# Reading an antibody interface with a gammaproteobacterial DNA-binding protein

The starting design is an antibody Fv set against a helix and adjoining loop of its target, a DNA-binding protein from Gammaproteobacteria. All structures and binding effects here are computational predictions, with no experimental measurements behind them.

Target: MSKDKWNLDLCGIALFAEMCGVTYDEAAQWAEDGTVPSIQMGCFRMINLARFRDDMDRGKTIFRAGGYGDD

Starting design: VH: QVQLQQPGTELVKPGASVKLSCKASGYTFTSYAIHWVKQRPGQGLEWIGHIFPLYDFVNYNEKFKRMATLTVDKSSSTAYMQLSSLTSEDSAVYYCARRGERGDNYFQYWGQGTSVTVSS VL: EIQMTQTTSSLSASLGDRVTISCRASQDISNYLNWYQQKPDGTVKLLIYYASNLHSGVPSRFSGSGSGTDYSLTISNLEQEDIATYFCQQGLNGIVTFGGGTKLEIK

Folding the sequences together gives this model.
Amino acid sequence: MSKDKWNLDLCGIALFAEMCGVTYDEAAQWAEDGTVPSIQMGCFRMINLARFRDDMDRGKTIFRAGGYGDD
Amino acid sequence: QVQLQQPGTELVKPGASVKLSCKASGYTFTSYAIHWVKQRPGQGLEWIGHIFPLYDFVNYNEKFKRMATLTVDKSSSTAYMQLSSLTSEDSAVYYCARRGERGDNYFQYWGQGTSVTVSS
Amino acid sequence: EIQMTQTTSSLSASLGDRVTISCRASQDISNYLNWYQQKPDGTVKLLIYYASNLHSGVPSRFSGSGSGTDYSLTISNLEQEDIATYFCQQGLNGIVTFGGGTKLEIK
Repeated sequence: MSKDKWNLDLCGIALFAEMCGVTYDEAAQWAEDGTVPSIQMGCFRMINLARFRDDMDRGKTIFRAGGYGDD
Repeated sequence: QVQLQQPGTELVKPGASVKLSCKASGYTFTSYAIHWVKQRPGQGLEWIGHIFPLYDFVNYNEKFKRMATLTVDKSSSTAYMQLSSLTSEDSAVYYCARRGERGDNYFQYWGQGTSVTVSS
Repeated sequence: EIQMTQTTSSLSASLGDRVTISCRASQDISNYLNWYQQKPDGTVKLLIYYASNLHSGVPSRFSGSGSGTDYSLTISNLEQEDIATYFCQQGLNGIVTFGGGTKLEIK
């Protein structure tokens, strides 16, 4: 049940910032510079929350700028 | 109209556990994190951590990670903090707080605080 | 982590005075600095966010200023209800830290 809850999620920048406890600007910078996985949907950038959680479940503990590129 | 309600006092024996509650109302509970803050008598404020209810996502201050556990009950819009293996240094007022808009960096809403006294 | 220092732990002033409370961060926090008032009964309220923005419902005699590592809260025309402890808090990142507080007393 909890695994299925994570697999379908795209997450707005504001909600992701709230989840992580950081500012909107910091979360937006993470999405823009590839620190976290994201996709562009029209004029909105969305966090690929399913990929983010999946990588953490596989043991990823360090997130750096450029770690998630264009795909 | 956003309100965070906490019980006023808890008395606990050394070595025991206590579960503190923070009942939220006036907003969509799952869309905002609940933060917890400790204040010893006559001392400043220490951040313990937060829980984001929608995904049960928790982030702890390393100092408190071994003794504090954050949970939520979504059906009752209530956040909980369990404190275990209590000592006299854990006697304090514990606040729950929520930020303003999502992504804001300030705590706009505060509970009244629960005074925990650890004594023999 | 970012350390927040309020060097003045206690301050006495007279009604009608102008008082300034200082807060210093251990690194540049880019105006992500908030001020809180804690009344003697323990009630905590937000006063100022983002260094200088007055929160809704807070009297205009409160103001915030500063940048970089150095920030100030100013209370003009001090009133009896302003007896409280004032805390700064950095909001730059996910590791929340507060200053040690400045207790304001009326002479």

Numbering runs sequentially along each chain. Heavy-chain F52, Y55 and F57 surround target M19, whose backbone hydrogen-bonds to heavy-chain H50. The backbones of heavy-chain A33 and G103 bond to target E18, while light-chain Y32 meets target T23 and D25.

## CDR-H3 and the surrounding loops

Heavy-chain R102 rests against target A14, L15 and E18, N105 meets target T23, and D104 has no steady contact. Would heavy-chain R102->Y, D104->K and N105->G hurt binding?

Prediction: Yes, badly. No reliable pose emerges, and the three mutations cannot be judged separately.

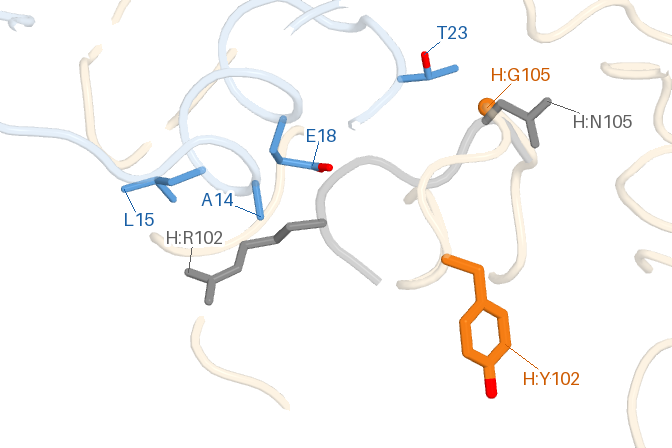
Heavy-chain R102->Y and N105->G overlaid on the parent pose near target A14, L15, E18 and T23, with old side chains gray, new ones orange and target residues blue. In every panel, a dashed line is a polar contact in that particular model; the text goes by what most predictions agree on, which may be fewer bonds.

Heavy-chain Y55 covers target M19 and L49, while heavy-chain Y32 and light-chain G91 and N93 only graze the target. Will heavy-chain Y32->D and Y55->F with light-chain G91->I and N93->A bind worse?

Prediction: Yes, far worse, with no dependable placement. Aspartate near target E18 may be repelled, or isoleucine may crowd the light-chain loop.

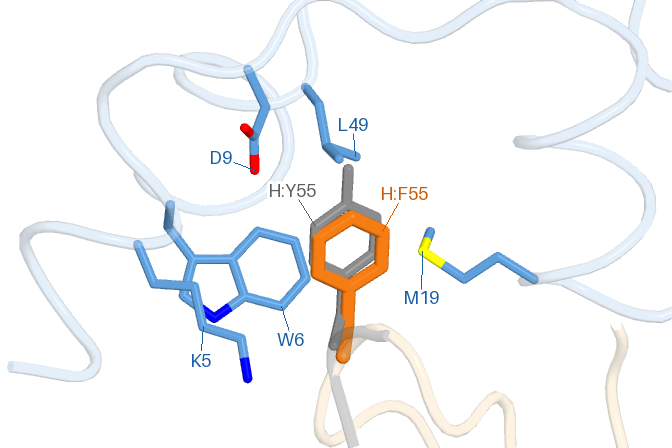
Heavy-chain Y55->F overlaid on the parent pose near target W6, M19 and L49.

Heavy-chain S31 brushes target L15 and E18, and light-chain N93 brushes target G21 and E26. Should a variant combining heavy-chain S31->V and Y55->A with light-chain Y32->F and N93->G bind worse than the parent sequence?

Prediction: Yes, much worse, and its position is uncertain. Losing the ring over target M19 and L49 is one plausible cause.

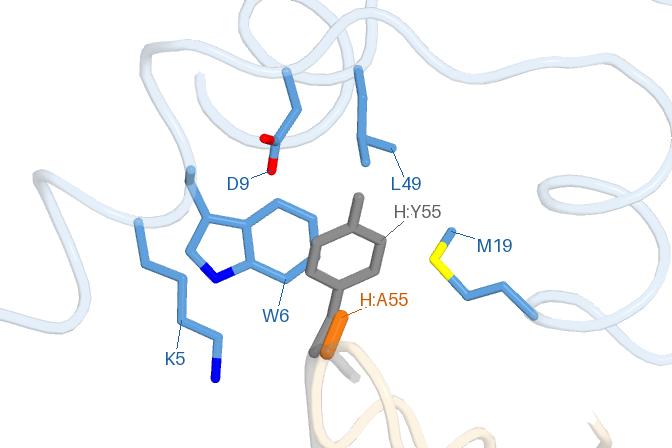
Heavy-chain Y55->A on the parent pose, beside target W6, M19 and L49.

Heavy-chain G103 bonds through its backbone to target E18 and Y24, and light-chain G94 skims target G21 and V22. Do heavy-chain R102->P and G103->I with light-chain G94->T improve recognition?

Prediction: No, recognition worsens sharply, leaving no trustworthy pose. Branched side chains may not fit where the glycines sit.

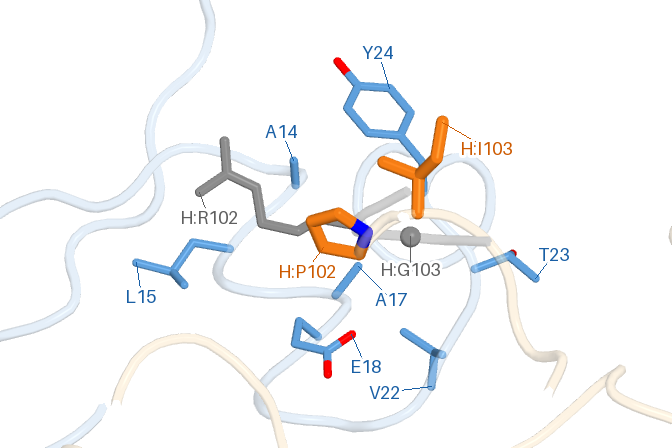
Heavy-chain G103->I and R102->P near target A14, E18, T23 and Y24.

## CDR-H2 and the target helix

Heavy-chain F52 lies against target L15, E18 and M19, while R99 lightly touches target E18 and G21. Would heavy-chain F52->I, Y55->W, R99->Y and G103->Y hurt binding?

Prediction: Yes, severely. The model cannot place this variant with confidence, perhaps because both the aromatic cluster and the glycine turn are reshaped.

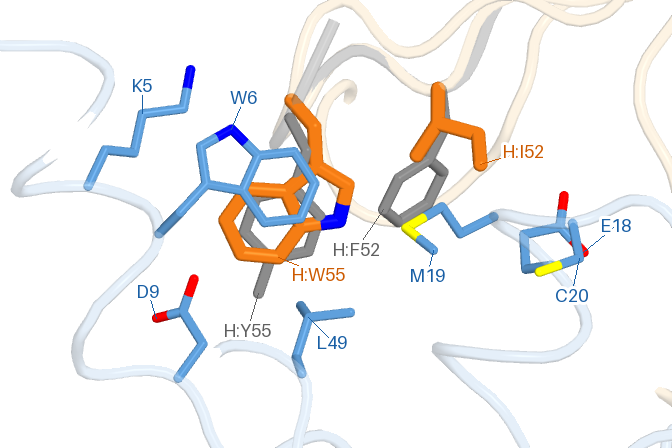
Heavy-chain Y55->W and F52->I overlaid on the parent pose near target E18, M19 and L49.

Is a variant with heavy-chain F52->Y and R99->T plus light-chain N93->T, changing that same ring and two light contacts, going to bind worse?

Prediction: Yes, far worse, without a settled pose. The added hydroxyl may lack room against the helix, though it is not tested alone.

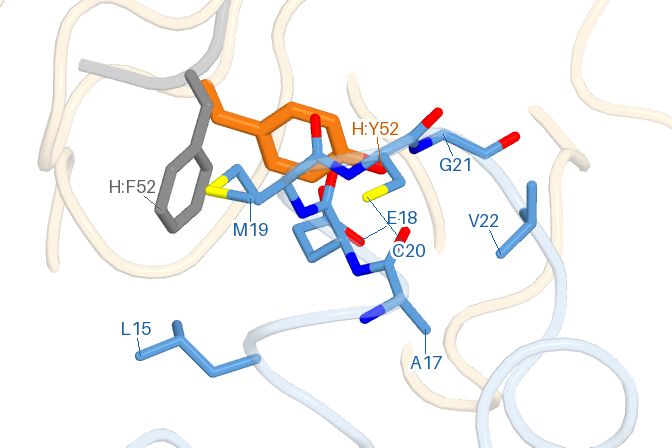
Heavy-chain F52->Y on the parent pose, facing target L15, E18 and M19.

Heavy-chain F57 leans on target M19 and M56. Should heavy-chain Y55->D, F57->W, R102->H and G103->W, all at contact positions, bind worse than the parent sequence?

Prediction: Yes, by a wide margin, and no reliable arrangement appears. Charge beside a hydrophobic patch and bulk in the turn are both suspects.

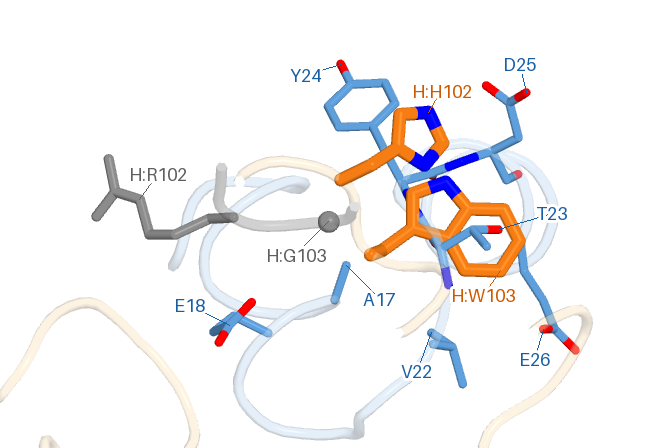
Heavy-chain G103->W and R102->H overlaid on the parent pose near target E18, T23 and Y24.

Heavy-chain V58 has no lasting contact with the target. Does V58->I improve recognition?

Prediction: No, recognition is essentially unaffected. Isoleucine makes no steady contact either, so the starting design remains the parent sequence.

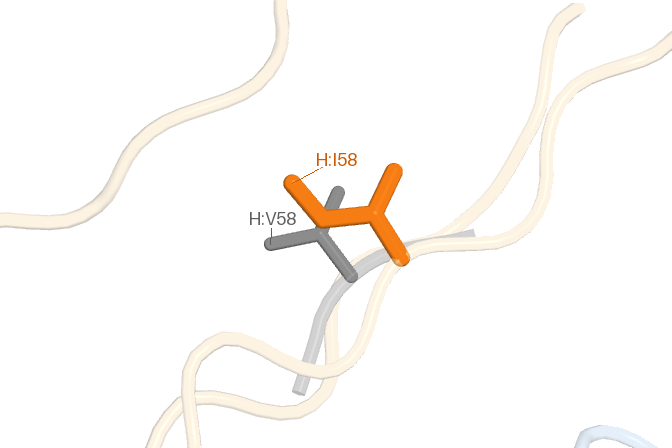
Heavy-chain V58->I, with no target residue close enough to draw.

## CDR-H1 and the light chain

Heavy-chain S31 and Y32 graze target E18. Light-chain Y32 bonds to target D25, and light-chain L92 skims target T23 and E26. Would heavy-chain S31->N and Y32->H with light-chain Y32->M and L92->M hurt binding?

Prediction: No, they should help, and this variant becomes the parent sequence. Light-chain M32 keeps the contact with target T23 but gives up the D25 bond, while the backbone of light-chain N93 gains a bond to target E26. The light chain may settle more comfortably, although no single mutation can be credited.

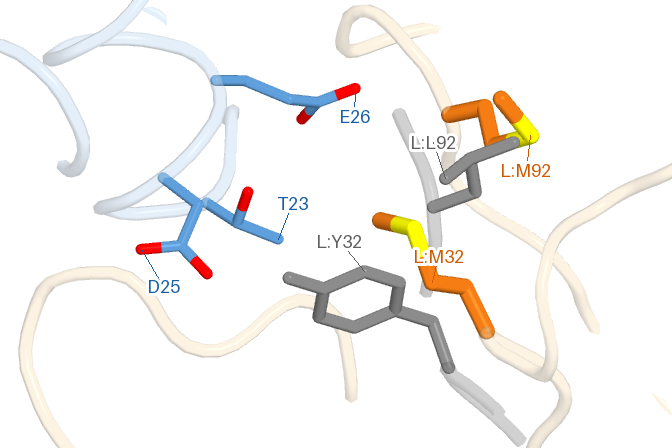
Light-chain Y32->M and L92->M beside target T23, D25 and E26.

Heavy-chain H32 brushes target E18 and L54 brushes target L15. The backbones of heavy-chain G103 and light-chain N93 hold target Y24 and E26, respectively. Will heavy-chain H32->F, L54->F and G103->S with light-chain N93->Q bind worse?

Prediction: Yes, worse, despite new contacts. Heavy-chain F32, S103 and R99 engage target E18, the last through a salt bridge, and light-chain Q93 reaches target W30. However, heavy-chain F54 loses touch and the backbone bond to target Y24 disappears, which may outweigh those gains.

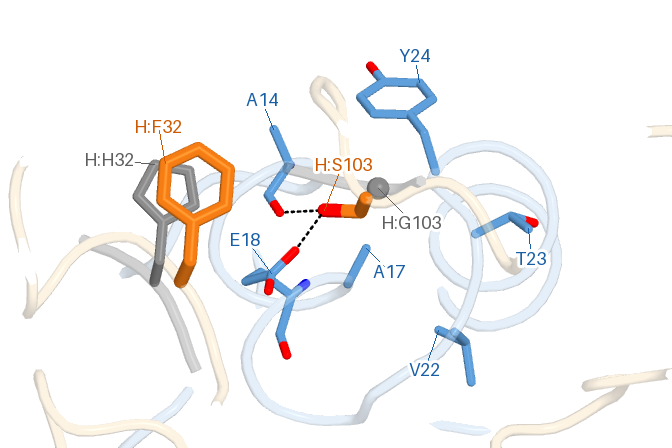
Heavy-chain G103->S and H32->F near target E18, T23 and Y24.

## The hydrophobic patch around target M19

Heavy-chain Y55 now contacts target M19, L49 and R53, and F57 contacts target M19, F52 and M56. Heavy-chain N59 grazes target C20, and R102 meets target A14 and E18. Should heavy-chain Y55->L, F57->Y, N59->T and R102->A bind worse than the parent sequence?

Prediction: Yes, far worse, with no convincing pose. Altering two rings over the patch together may spoil the fit.

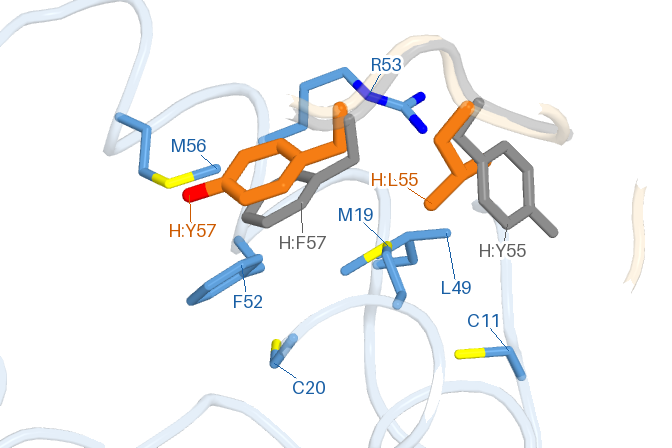
Heavy-chain Y55->L and F57->Y overlaid on the parent pose near target M19, L49, F52 and M56.

Does heavy-chain F57->M alone, replacing the ring that spans target M19, F52 and M56, improve recognition?

Prediction: No, recognition worsens. Methionine keeps only target M19, and heavy-chain H50 stops packing against target C20. A flexible chain apparently covers this patch less well than a flat ring.

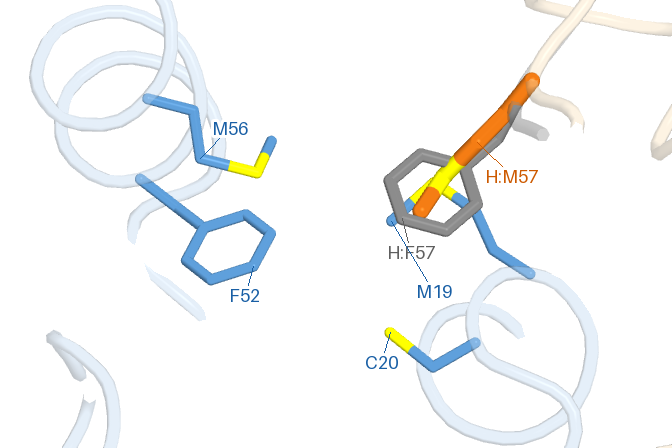
Heavy-chain F57->M beside target M19, C20, F52 and M56.

Heavy-chain F52, N59 and R102 line the target helix from A14 to C20. Would F52->W, N59->S and R102->N hurt binding?

Prediction: Yes, greatly, and the placement is unreliable. Tryptophan may be too large here, but its partners could also be responsible.

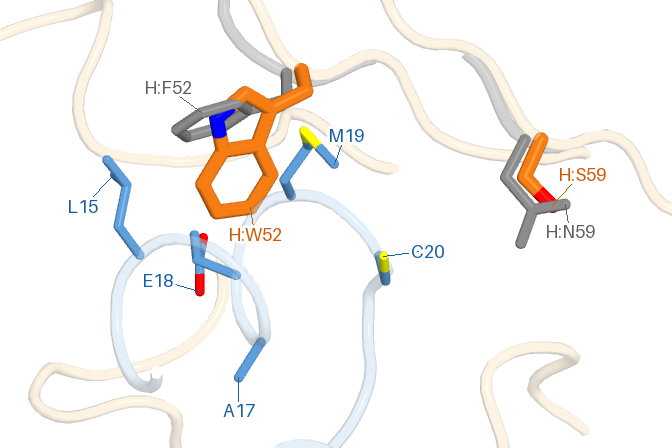
Heavy-chain F52->W and N59->S on the parent pose, near target L15, E18, M19 and C20.

## Around target E18, M19 and T23

Heavy-chain R99 bonds to the backbone of target G21, heavy-chain R102 rests on target A14 and E18, and light-chain M32 meets target T23. Will heavy-chain R99->F and R102->P with light-chain M32->Q bind worse?

Prediction: No, better, and all three carry forward. Heavy-chain F99 lies against target G21, heavy-chain P102 and light-chain Q32 keep their predecessors' contacts, and heavy-chain N31 gains target L15. Shape may matter more than positive charge here. Proline is evidently tolerated, which shifts suspicion for its earlier poor showing toward the accompanying glycine mutations.

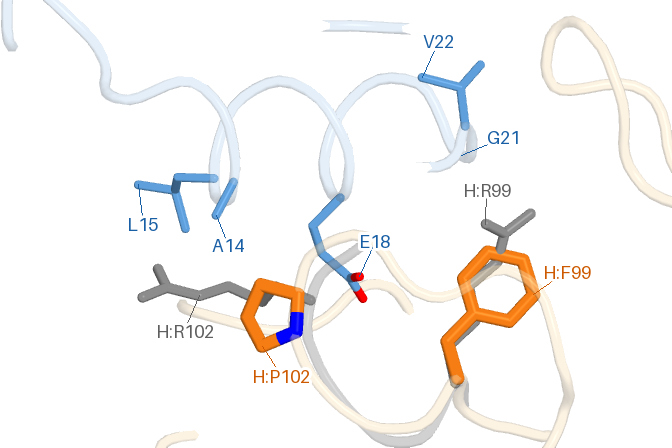
Heavy-chain R102->P and R99->F near target A14, E18 and G21.

In this parent sequence, heavy-chain F57 touches target M19 and M56. Should the F57->L variant bind worse?

Prediction: Yes, much worse. Leucine retains target M19 but misses M56, and heavy-chain N31 loses target L15. Hydrophobicity without the ring's reach seems insufficient.

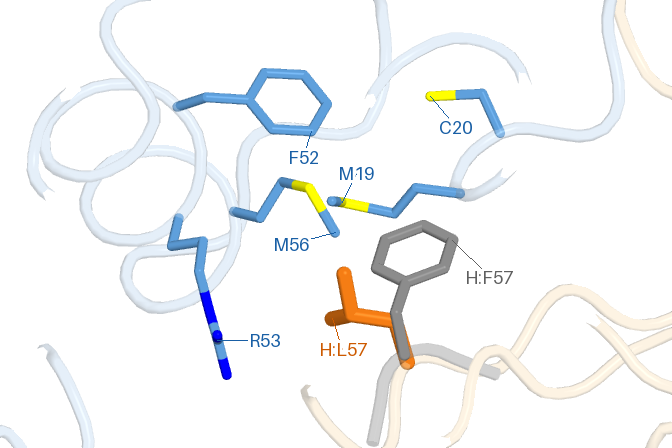
Heavy-chain F57->L beside target M19, F52 and M56.

Heavy-chain E101 makes only glancing contact with target E18. Does E101->D improve recognition?

Prediction: No, it stays about the same. Aspartate keeps the charge and the marginal contact, and the mutation is not retained.

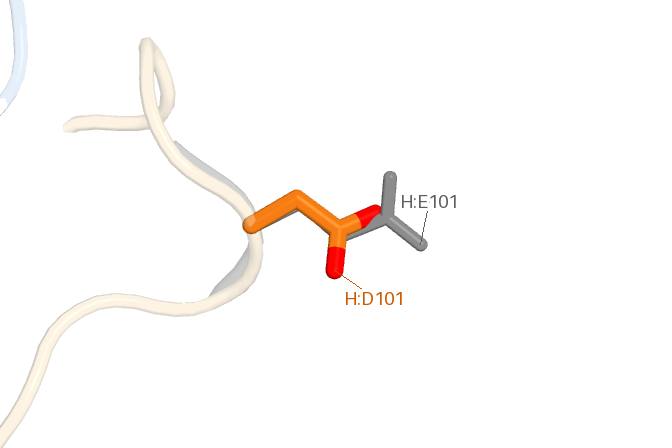
Heavy-chain E101->D, with no target residue near enough to show.

Heavy-chain N105 sits against target T23. Would N105->G hurt binding?

Prediction: No, it should help, and it joins the parent sequence. Contact with target T23 fades, but heavy-chain A33 and F99 now press against target E18, and the heavy-chain G103 backbone bonds to it. Removing the side chain probably lets the loop seat better, a benefit unseen in its earlier combination with R102->Y and D104->K.

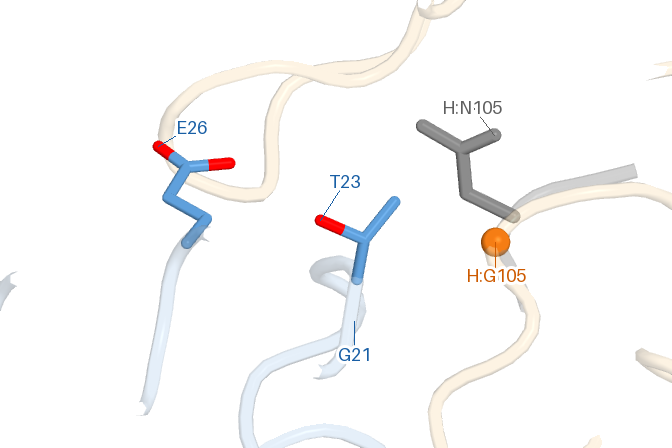
Heavy-chain N105->G near target G21, T23 and E26.

Heavy-chain F57 still spans target M19 and M56, while light-chain M92 grazes target E26 and the light-chain N93 backbone bonds to it. Will heavy-chain F57->I with light-chain M92->N and N93->H bind worse?

Prediction: Yes, worse. Light-chain H93 adds a bond to target E26, but heavy-chain I57 trades target M56 for W6. Heavy-chain H50 and Y55 also lose their packing on target C20 and L49, respectively. This resembles the other losses of the ring, though the light-chain mutations may contribute.

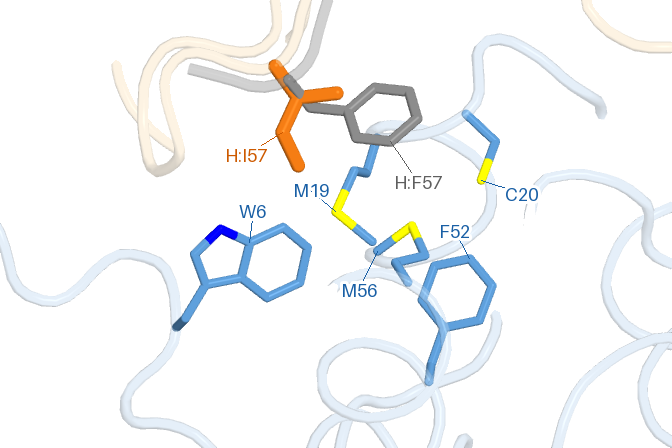
Heavy-chain F57->I beside target W6, M19, F52 and M56.

## What this target wants

The best design carries heavy-chain S31->N, Y32->H, R99->F, R102->P and N105->G with light-chain Y32->Q and L92->M. It is predicted to bind far better than the start, with moderate confidence in the interface.

Final design: VH: QVQLQQPGTELVKPGASVKLSCKASGYTFTNHAIHWVKQRPGQGLEWIGHIFPLYDFVNYNEKFKRMATLTVDKSSSTAYMQLSSLTSEDSAVYYCARFGEPGDGYFQYWGQGTSVTVSS VL: EIQMTQTTSSLSASLGDRVTISCRASQDISNQLNWYQQKPDGTVKLLIYYASNLHSGVPSRFSGSGSGTDYSLTISNLEQEDIATYFCQQGMNGIVTFGGGTKLEIK

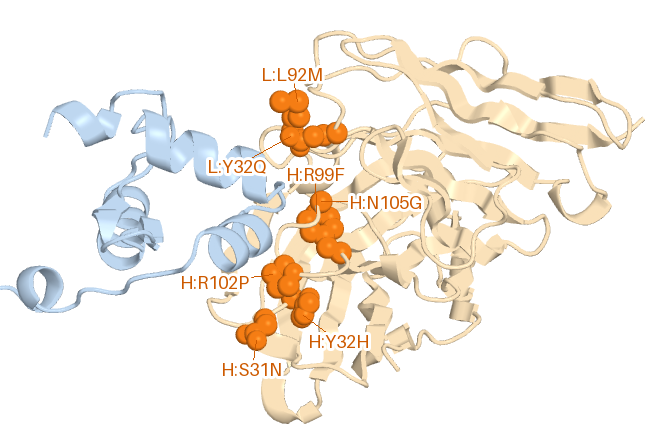
The final complex, with the target pale blue, the binder pale orange and side chains that differ from the start as orange spheres.

The predictions favor heavy-chain F52, Y55 and F57 as an aromatic cover for target M19, supported by heavy-chain H50. Evidence is clearest for F57, where methionine and leucine each lower predicted binding. Heavy-chain F52 and Y55 change only in combinations, all of which fare poorly.

Target E18 appears best served by backbone bonds from heavy-chain A33 and G103 and nonpolar packing from F99 and P102, with no need for a salt bridge. Glycine is favored at heavy-chain 103, which also bonds to target Y24, and at 105, where it helps as a single mutation. At the edge, light-chain Q32 offers target T23 packing and a hydrogen bond, while the light-chain N93 backbone holds target E26.

The predictions argue against reshaping the aromatic cluster, adding a side chain at heavy-chain 103, or trading central contacts for extra polar bonds at the rim.